# A nanobody against a Caldisphaera GOLD domain

The target is a GOLD domain-containing protein from Caldisphaera sp.

Target sequence: MGGIYYYFSNQFHKVTLFSSKVIVNWPLNYGDVLLINFTIPNSSKYAYVTGSYISSNNVICNILNQNQYELLIKNFTEFVKSKDYVWSSGNSKGFGLFVKLPPGKYYIIFYNNNTNTQDELSVLNDITLYYK

Starting nanobody, numbered sequentially along the chain: QVQLVESGGGLVQAGGSLRLSCAASGFTFSSNDYHWYRQAPGKEREWVAAITSRKGSTHYADSVKGRFTISRDNAKNTVYLQMNSLKPEDTAVYYCNVLIPGDTPDEGQYWGQGTQVTVSS

Folding the sequences together gives this model.
């Protein structure tokens, strides 16, 4: 058996980002925005985030880069008006995502800017980062 | 090879009904969750409904709740969308979707070709 095989070194690393049911409150507390951050290493050749969820009321899911996240924490109202994001589900009670991403630092947020209601958000498939 | 094939679209008058089918092949059908989306001309793709594998629970966008029913037949590897009380705003191409997470770049999100639904007033 000659040769060195590095085929298995090309398998994706898998990172579960979000796997639980949560109650999300709006709009009186911006700190209740569900926020998940992650980093794709600069050495990565291919990366994506995948998963699916449902919510008891409409929510917006966005993936943000660092600059977009900084706007969010500085001025939530301006962030929402800007429509500046890497990816968005739009306003929906459910969504399945598969989003290819270059290396960098990212944030996944869930919010509802239109109601003073609680949302129960549940995954159908865990929100998961794959990269290699 | 993962494949989803939608059928059952067509032209129908407002108030009418259609049943869409999504035939799946190339993977284990029963272990996955399925979604329906739709896209009208000039609009972004909109999520419509989902059905889960484990509990068989069903979930709907507000715009279709009470009018549309998602279901599955594991023996036929098929997902259905029964659309009742159709409105002109339901006019769109309807897409079946599955997410199959795995260890390869080809695993992930799969779509059918879509089936056109046109609802005349």
């Amino acid at each position: 058996m000659g040769g060195i095989y590095y085929y298995f070194s090309n398998q994706f690393h898998k990172v579960t980002l979000f796997s639980s049911k949560v109650i999300v409150n709006w709009p009186l507390n911006y700190g209740d925005v569900l926020l998940i951050n992650f980093t794709i290493p600069n050495s990565s050749k291919y990366a994506y985030v995948t998963g699916s969820y449902i919510s008891s009321n409409n929510v917006i899911c966005n993936i943000l880069n660092q600059n977009q996240y900084e706007l969010l924490i500085k001025n939530f109202t301006e962030f929402v008006k800007s429509k500046d994001y890497v990816w968005s589900s739009g306003n929906s009670k459910g969504f399945g995502l598969f989003v290819k991403l270059p290396p960098g630092k990212y944030y996944i947020i869930f919010y509802n800017n239109n109601t003073n209601t609680q949302d129960e958000l549940s995954v159908l498939n865990d929100i998961t980062l794959y990269y290699k | 090879q993962v494949q989803l094939v939608e059928s059952g679209g067509g032209l129908v008058q407002a108030g009418g009904s259609l049943r869409l089918s999504c035939a799946a092949s190339g993977f284990t059908f029963s272990s996955n969750d399925y979604h329906w989306y739709r896209q009208a001309p000039g609009k972004e793709r909109e999520w419509v409904a989902a059905i889960t594998s484990r509990k068989g629970s069903t979930h709907y966008a507000d715009s279709v709740k009470g009018r549309f029913t998602i279901s599955r037949d594991n023996a036929k590897n098929t997902v259905y969308l029964q659309m009742n009380s159709l409105k002109p705003e339901d006019t769109a191409v309807y897409y079946c979707n599955v997410l199959i997470p795995g260890d390869t770049p080809d695993e992930g999100q799969y779509w059918g070709q879509g089936t056109q639904v046109t609802v005349s007033s």

Every structure and change in binding described here is computed, not measured.

## The CDRs along the target's strands

Step 1 is A50I+Q109F. In the binder, A50 of CDR2 grazes the target's L124, and Q109 of CDR3 rests against the target's F98. Against the starting design, the pair likely loses on binding by a wide margin. No reliable complex emerges, and either larger side chain could be responsible.

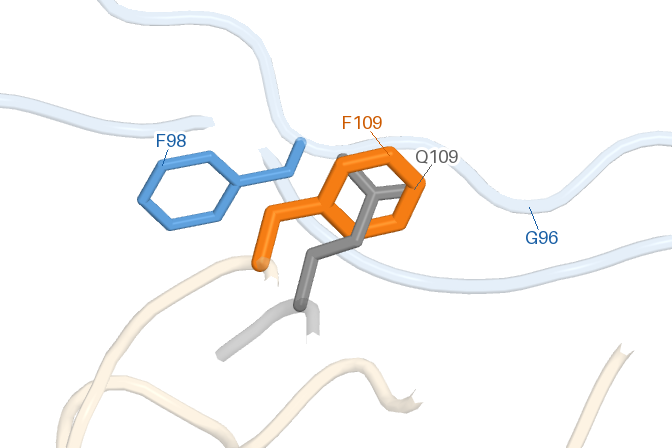
Q109F near target G96 and F98, with the old side chain gray, the new one orange and target residues blue. These views use one predicted model apiece and draw its polar contacts as dashes; the text follows the consensus of the predictions, so the two can differ.

Step 2 is H35K, at a CDR1 histidine lightly touching the target's S52, F95, G96 and L124. The variant shows sharply reduced predicted binding. Its position on the target is uncertain; perhaps lysine's charge is costly to bury in these largely nonpolar surroundings.

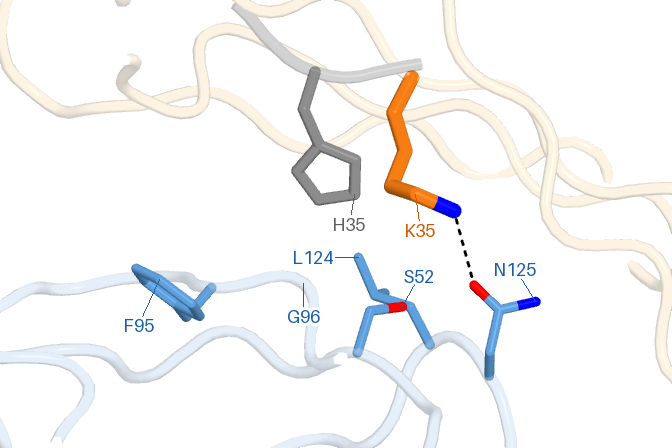
H35K near target S52, F95, G96 and L124.

Step 3, A50T+T52Y, changes two CDR2 residues at the target's L124, which A50 skims and T52 leans on. The pair likely disfavors complex formation strongly, and the model finds no dependable placement. Space around L124 may be limited, although neither substitution is tested alone.

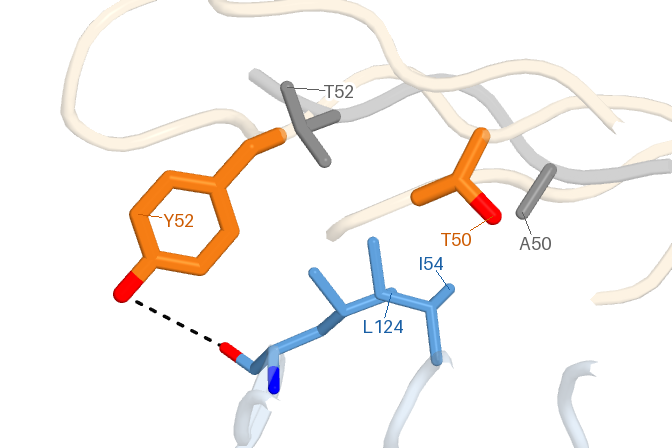
A50T+T52Y near target I54 and L124.

Step 4 makes Q109L alone, changing the glutamine that lies against the target's F98. It likely loses heavily to the working design, still the starting sequence, and gives no trustworthy binding mode. Leucine might seem a natural partner for phenylalanine, but glutamine's polar tip or unbranched shape may matter here.

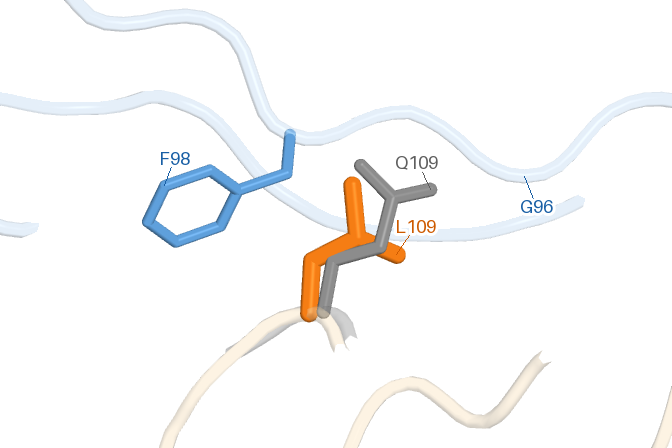
Q109L, overlaid on the earlier design's pose, with target G96 and F98.

Step 5, H59W, replaces a CDR2 histidine that sits against the target's I54. Predicted binding is reduced, and the complex cannot be modelled with confidence. Tryptophan's double ring may need more room than this spot offers.

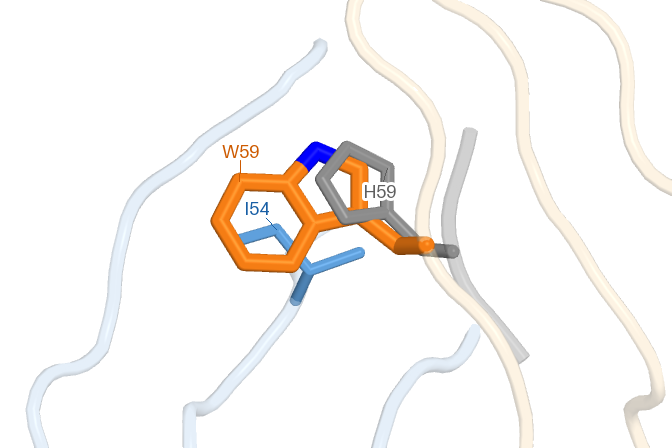
H59W beside target I54.

## CDR3 and the target's aromatic patch

Step 6 is P101L+Q109R. The binder's P101 just reaches the target's Y130, while Q109 meets its F98. The pair likely disfavors complex formation strongly, leaving no reliable geometry to inspect. The effects cannot be separated, but aromatic, aliphatic and charged replacements for Q109 have now all appeared in poorer variants.

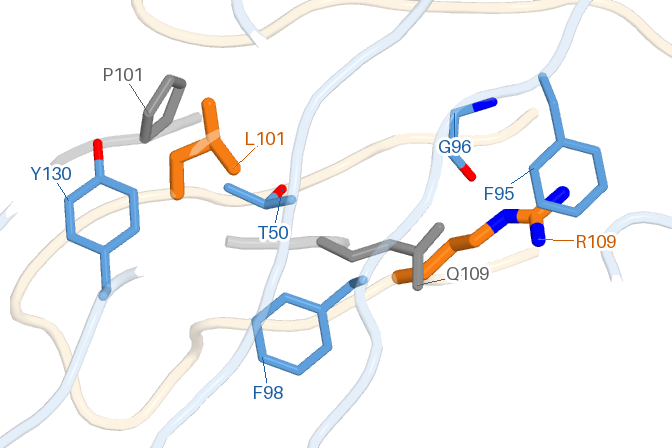
P101L+Q109R near target T50, F98 and Y130.

Step 7, D103W, changes an aspartate that brushes the target's F12. Against the working design, it likely loses badly on binding. No convincing complex forms in the model, suggesting that a nearby phenylalanine is not enough to make a site suit a large aromatic.

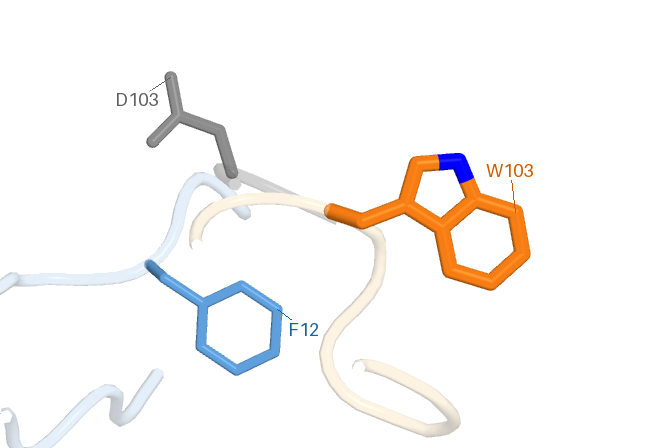
D103W, overlaid on the earlier design's pose, with target F12.

Step 8 is G102W+P105F. The binder's G102 lightly touches the target's Y48 and Y130, and P105 nestles against its F12 and Y46. The variant shows much weaker predicted binding and no settled placement. Glycine and proline both shape loops, so replacing them may distort CDR3 as well as crowd it.

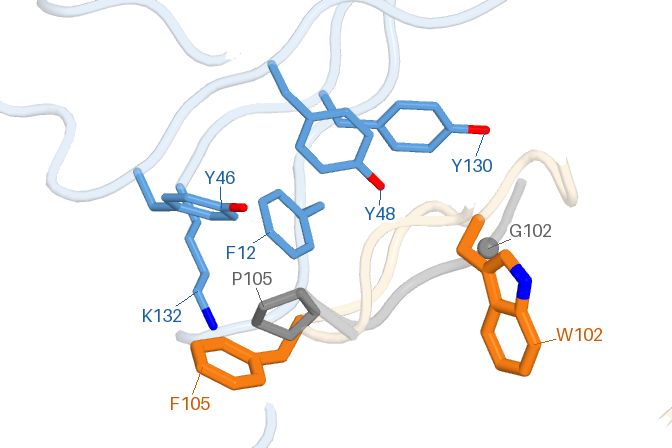
G102W+P105F, overlaid on the earlier design's pose, with target F12, Y46, Y48 and Y130.

Step 9, G108D, replaces a glycine at the edge of the target's F98. It likely disfavors complex formation strongly, with no credible bound structure. Glycine takes little space and permits unusual backbone angles, and the loop may need either property.

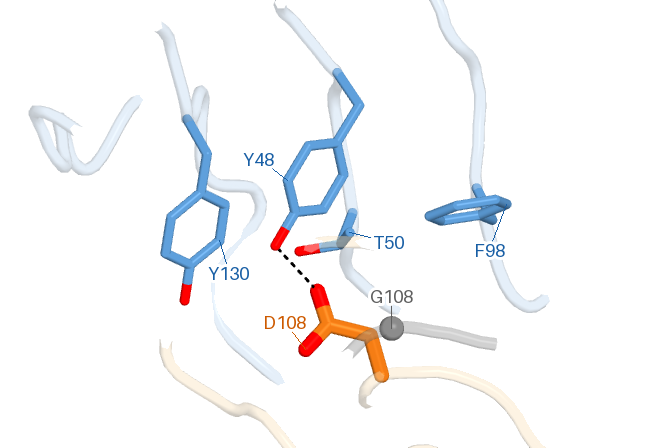
G108D near target Y48, T50, F98 and Y130.

Step 10 tries G102Y alone, at the glycine skimming the target's Y48 and Y130. It likely loses to the working design by a large margin, again without a dependable complex. A bulky ring at this position thus seems harmful even with P105 intact.

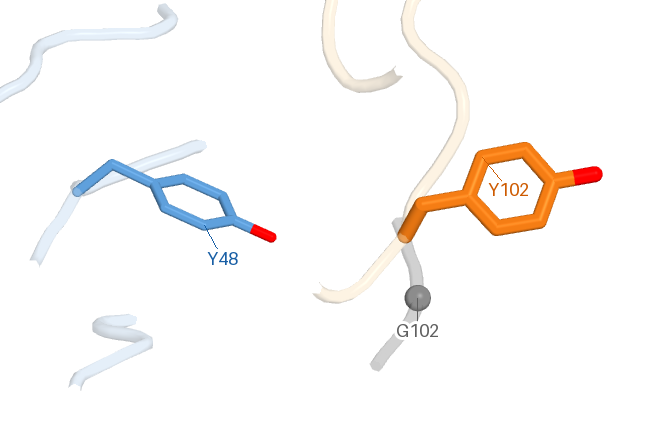
G102Y beside target Y48.

Step 11 is P101S+D103N, at residues that only graze the target's Y130 and F12, respectively. The variant shows improved predicted binding and becomes the working design. S101 settles against Y130, while N103 contacts the target's Q11 and hydrogen bonds to the F12 backbone.

Other contacts shift too. The binder's G102 gains a backbone hydrogen bond to target Y48, H59 reaches target L124, L99 trades target G51 for L97, and P105 leaves F12. Removing a rigid proline and a charge may let the loop seat better, though the credit belongs to the pair.

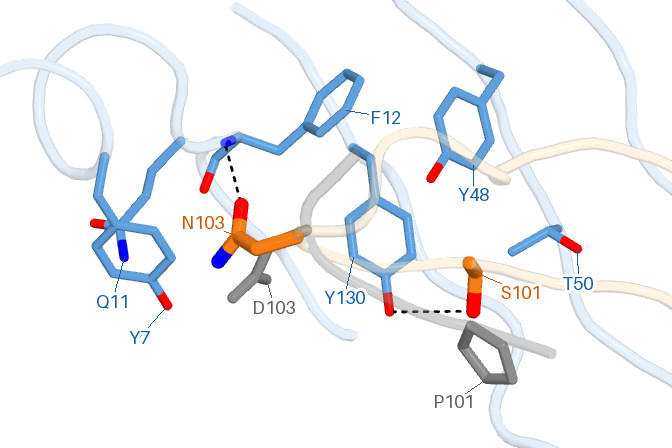
P101S+D103N near target Q11, F12, Y48 and Y130.

Step 12 is R54S+E107T. The binder's R54, in CDR2, has no lasting target contact, while E107 lies against the target's F12, Y46 and Y48. The pair likely disfavors complex formation. S54 also makes no stable contact, and T107 keeps Y48 and picks up F98 but lets go of F12 and Y46. Threonine may be too short to span the patch, though R54S could contribute.

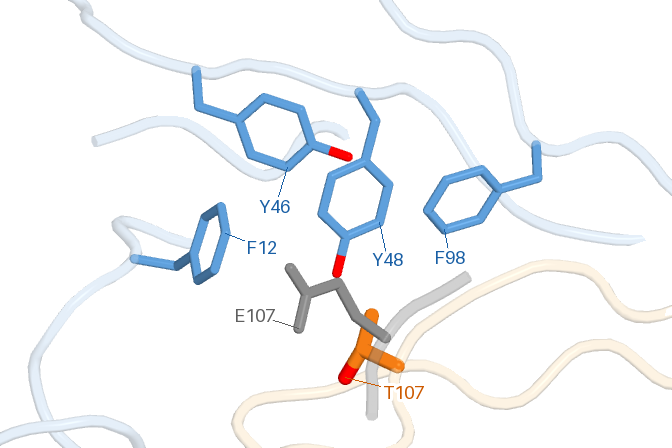
E107T near target F12, Y46, Y48 and F98.

Step 13 is G102I+E107M. The binder's G102 hydrogen bonds through its backbone to the target's Y48, and E107 touches its F12, Y46 and Y48. Against the working design, the pair likely loses on binding.

I102 contacts the target's F12, Y48, T50, F98 and Y130, and M107 meets F12, Y48 and F98. However, the backbone hydrogen bond disappears, as does the binder's S101 contact with Y130. Added bulk at 102 may disturb the loop, consistent with the earlier aromatics, but the methionine's share is unknown.

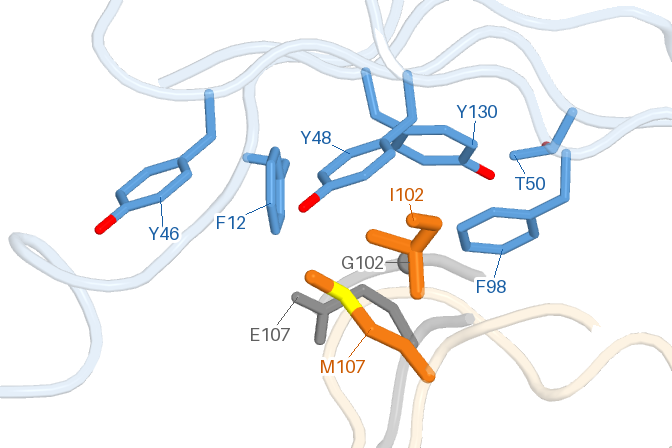
G102I+E107M near target F12, Y48, T50, F98 and Y130.

Step 14, L99I, changes a leucine resting on the target's G96 and L97. The variant shows improved predicted binding and is carried forward. I99 keeps both contacts and adds the target's F98; the binder's S101 gains target T50, while E107 loses target Y46. The two side chains are isomers, so branching closer to the backbone probably fits this strand better.

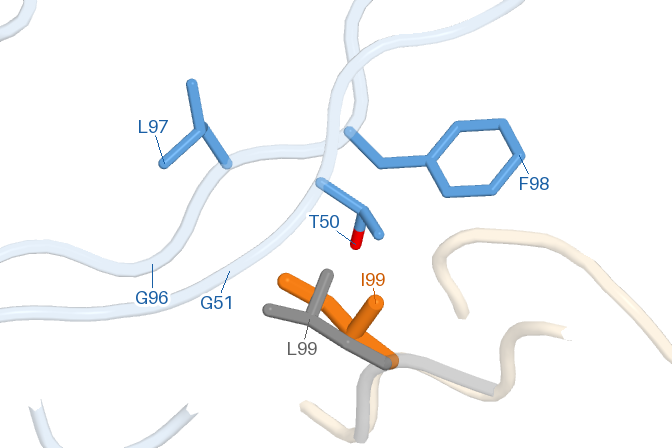
L99I near target T50, G96, L97 and F98.

Step 15 is E107F, at a glutamate that now touches the target's F12, Y48 and F98. It likely favors complex formation and joins the working design. F107 holds those contacts and recovers the target's Y46, and the binder's N103 now also presses against F12. A ring plausibly fills this aromatic patch better than glutamate, without the cost of burying a charge.

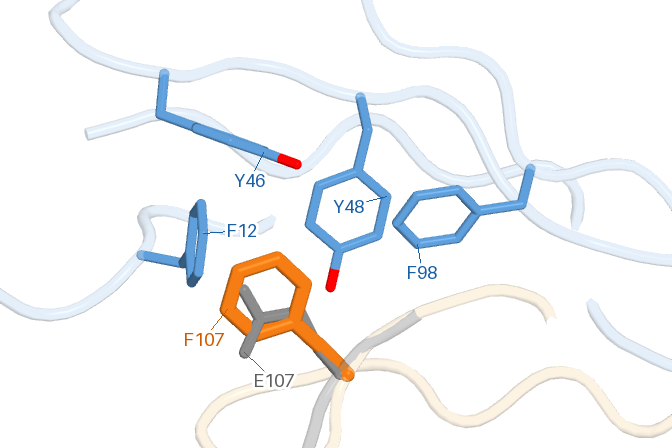
E107F among target F12, Y46, Y48 and F98.

## CDR1 and the flanks of CDR3

Step 16 is D33E+D106P. The binder's D33, in CDR1, hydrogen bonds to the target's N125, while D106 has no persistent target contact. The pair likely loses to the working design on binding. E33 bonds to the target's S52 instead, and P106 gains no stable contact. The changed bond or a stiffer CDR3 could be responsible.

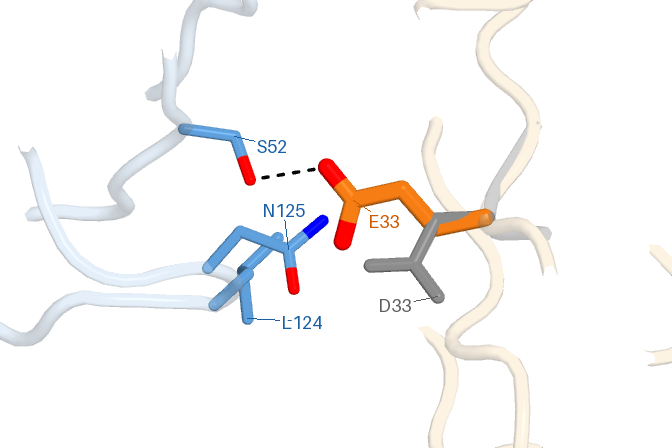
D33E near target S52, L124 and N125.

Step 17, D33E+T104S, again changes the partner of the target's N125, along with a CDR3 threonine that makes no regular contact. Predicted binding is reduced. E33 bonds to both S52 and N125 and touches L124 on the target, while S104 stays unengaged. The binder's W47 loses target F95, and N103 loses its packing against target F12. The longer acid may nudge the binder out of place, but D33E is never tested alone.

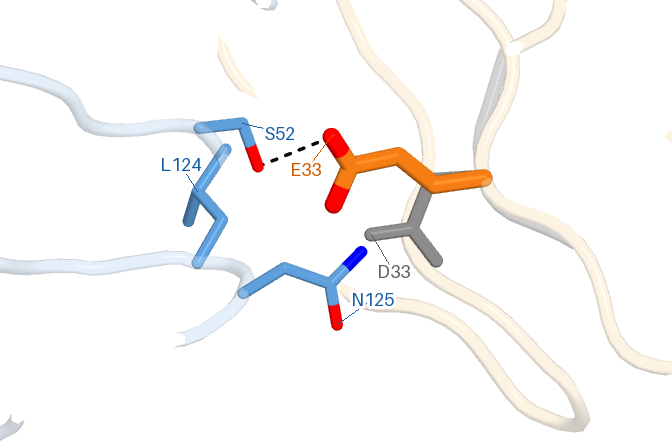
D33E with target S52, L124 and N125.

Step 18, G108Y, returns to the glycine bordering the target's F98. It likely disfavors complex formation strongly and yields no reliable structure. Aspartate fares similarly here, which points to a need for glycine's size or flexibility.

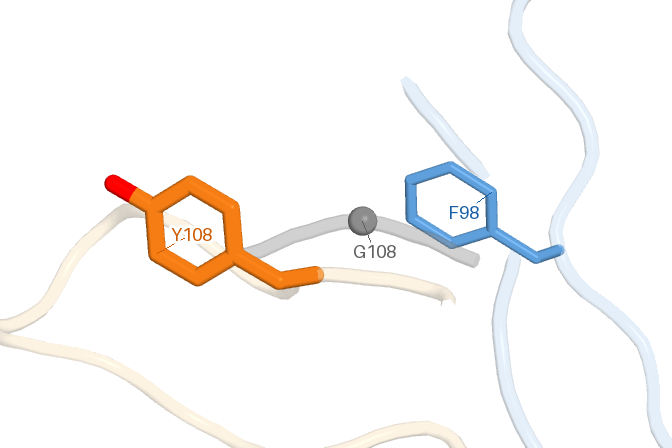
G108Y beside target F98.

## The whole interface

The best design comes from step 15 and carries L99I+P101S+D103N+E107F. It is predicted to bind far better than the start, with a confidently modelled interface.

Final sequence: QVQLVESGGGLVQAGGSLRLSCAASGFTFSSNDYHWYRQAPGKEREWVAAITSRKGSTHYADSVKGRFTISRDNAKNTVYLQMNSLKPEDTAVYYCNVIISGNTPDFGQYWGQGTQVTVSS

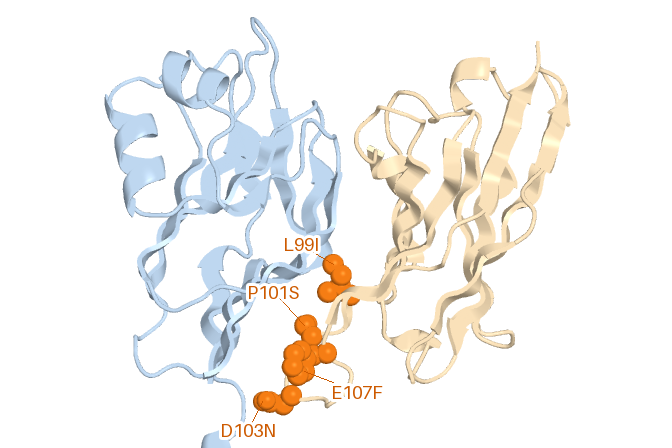
The final complex, with the target pale blue, the binder pale orange and side chains that differ from the start as orange spheres.

The predictions favor a CDR3 that matches the target's aromatic surface. It needs a ring at binder position 107 for the target's F12, Y46, Y48 and F98, and isoleucine at 99 along G96, L97 and F98. The small polar pair S101 and N103 suits the target's T50 and Y130 on one side and Q11 and F12 on the other, with G102 bonding to Y48 between them.

The framework supplies contacts that are never varied here: Y37 meets the target's F95 and G96 backbone, W47 covers K93 through F95, and D62 forms a salt bridge with K93. The predictions also favor keeping the binder's D33 for target N125, T52 and H59 around target L124 and I54, and Q109 against target F98.

They disfavor replacing the binder's glycines at 102 and 108, placing lysine at 35, or putting tryptophan at 59 or 103. A light contact does not necessarily mean there is room for a larger side chain.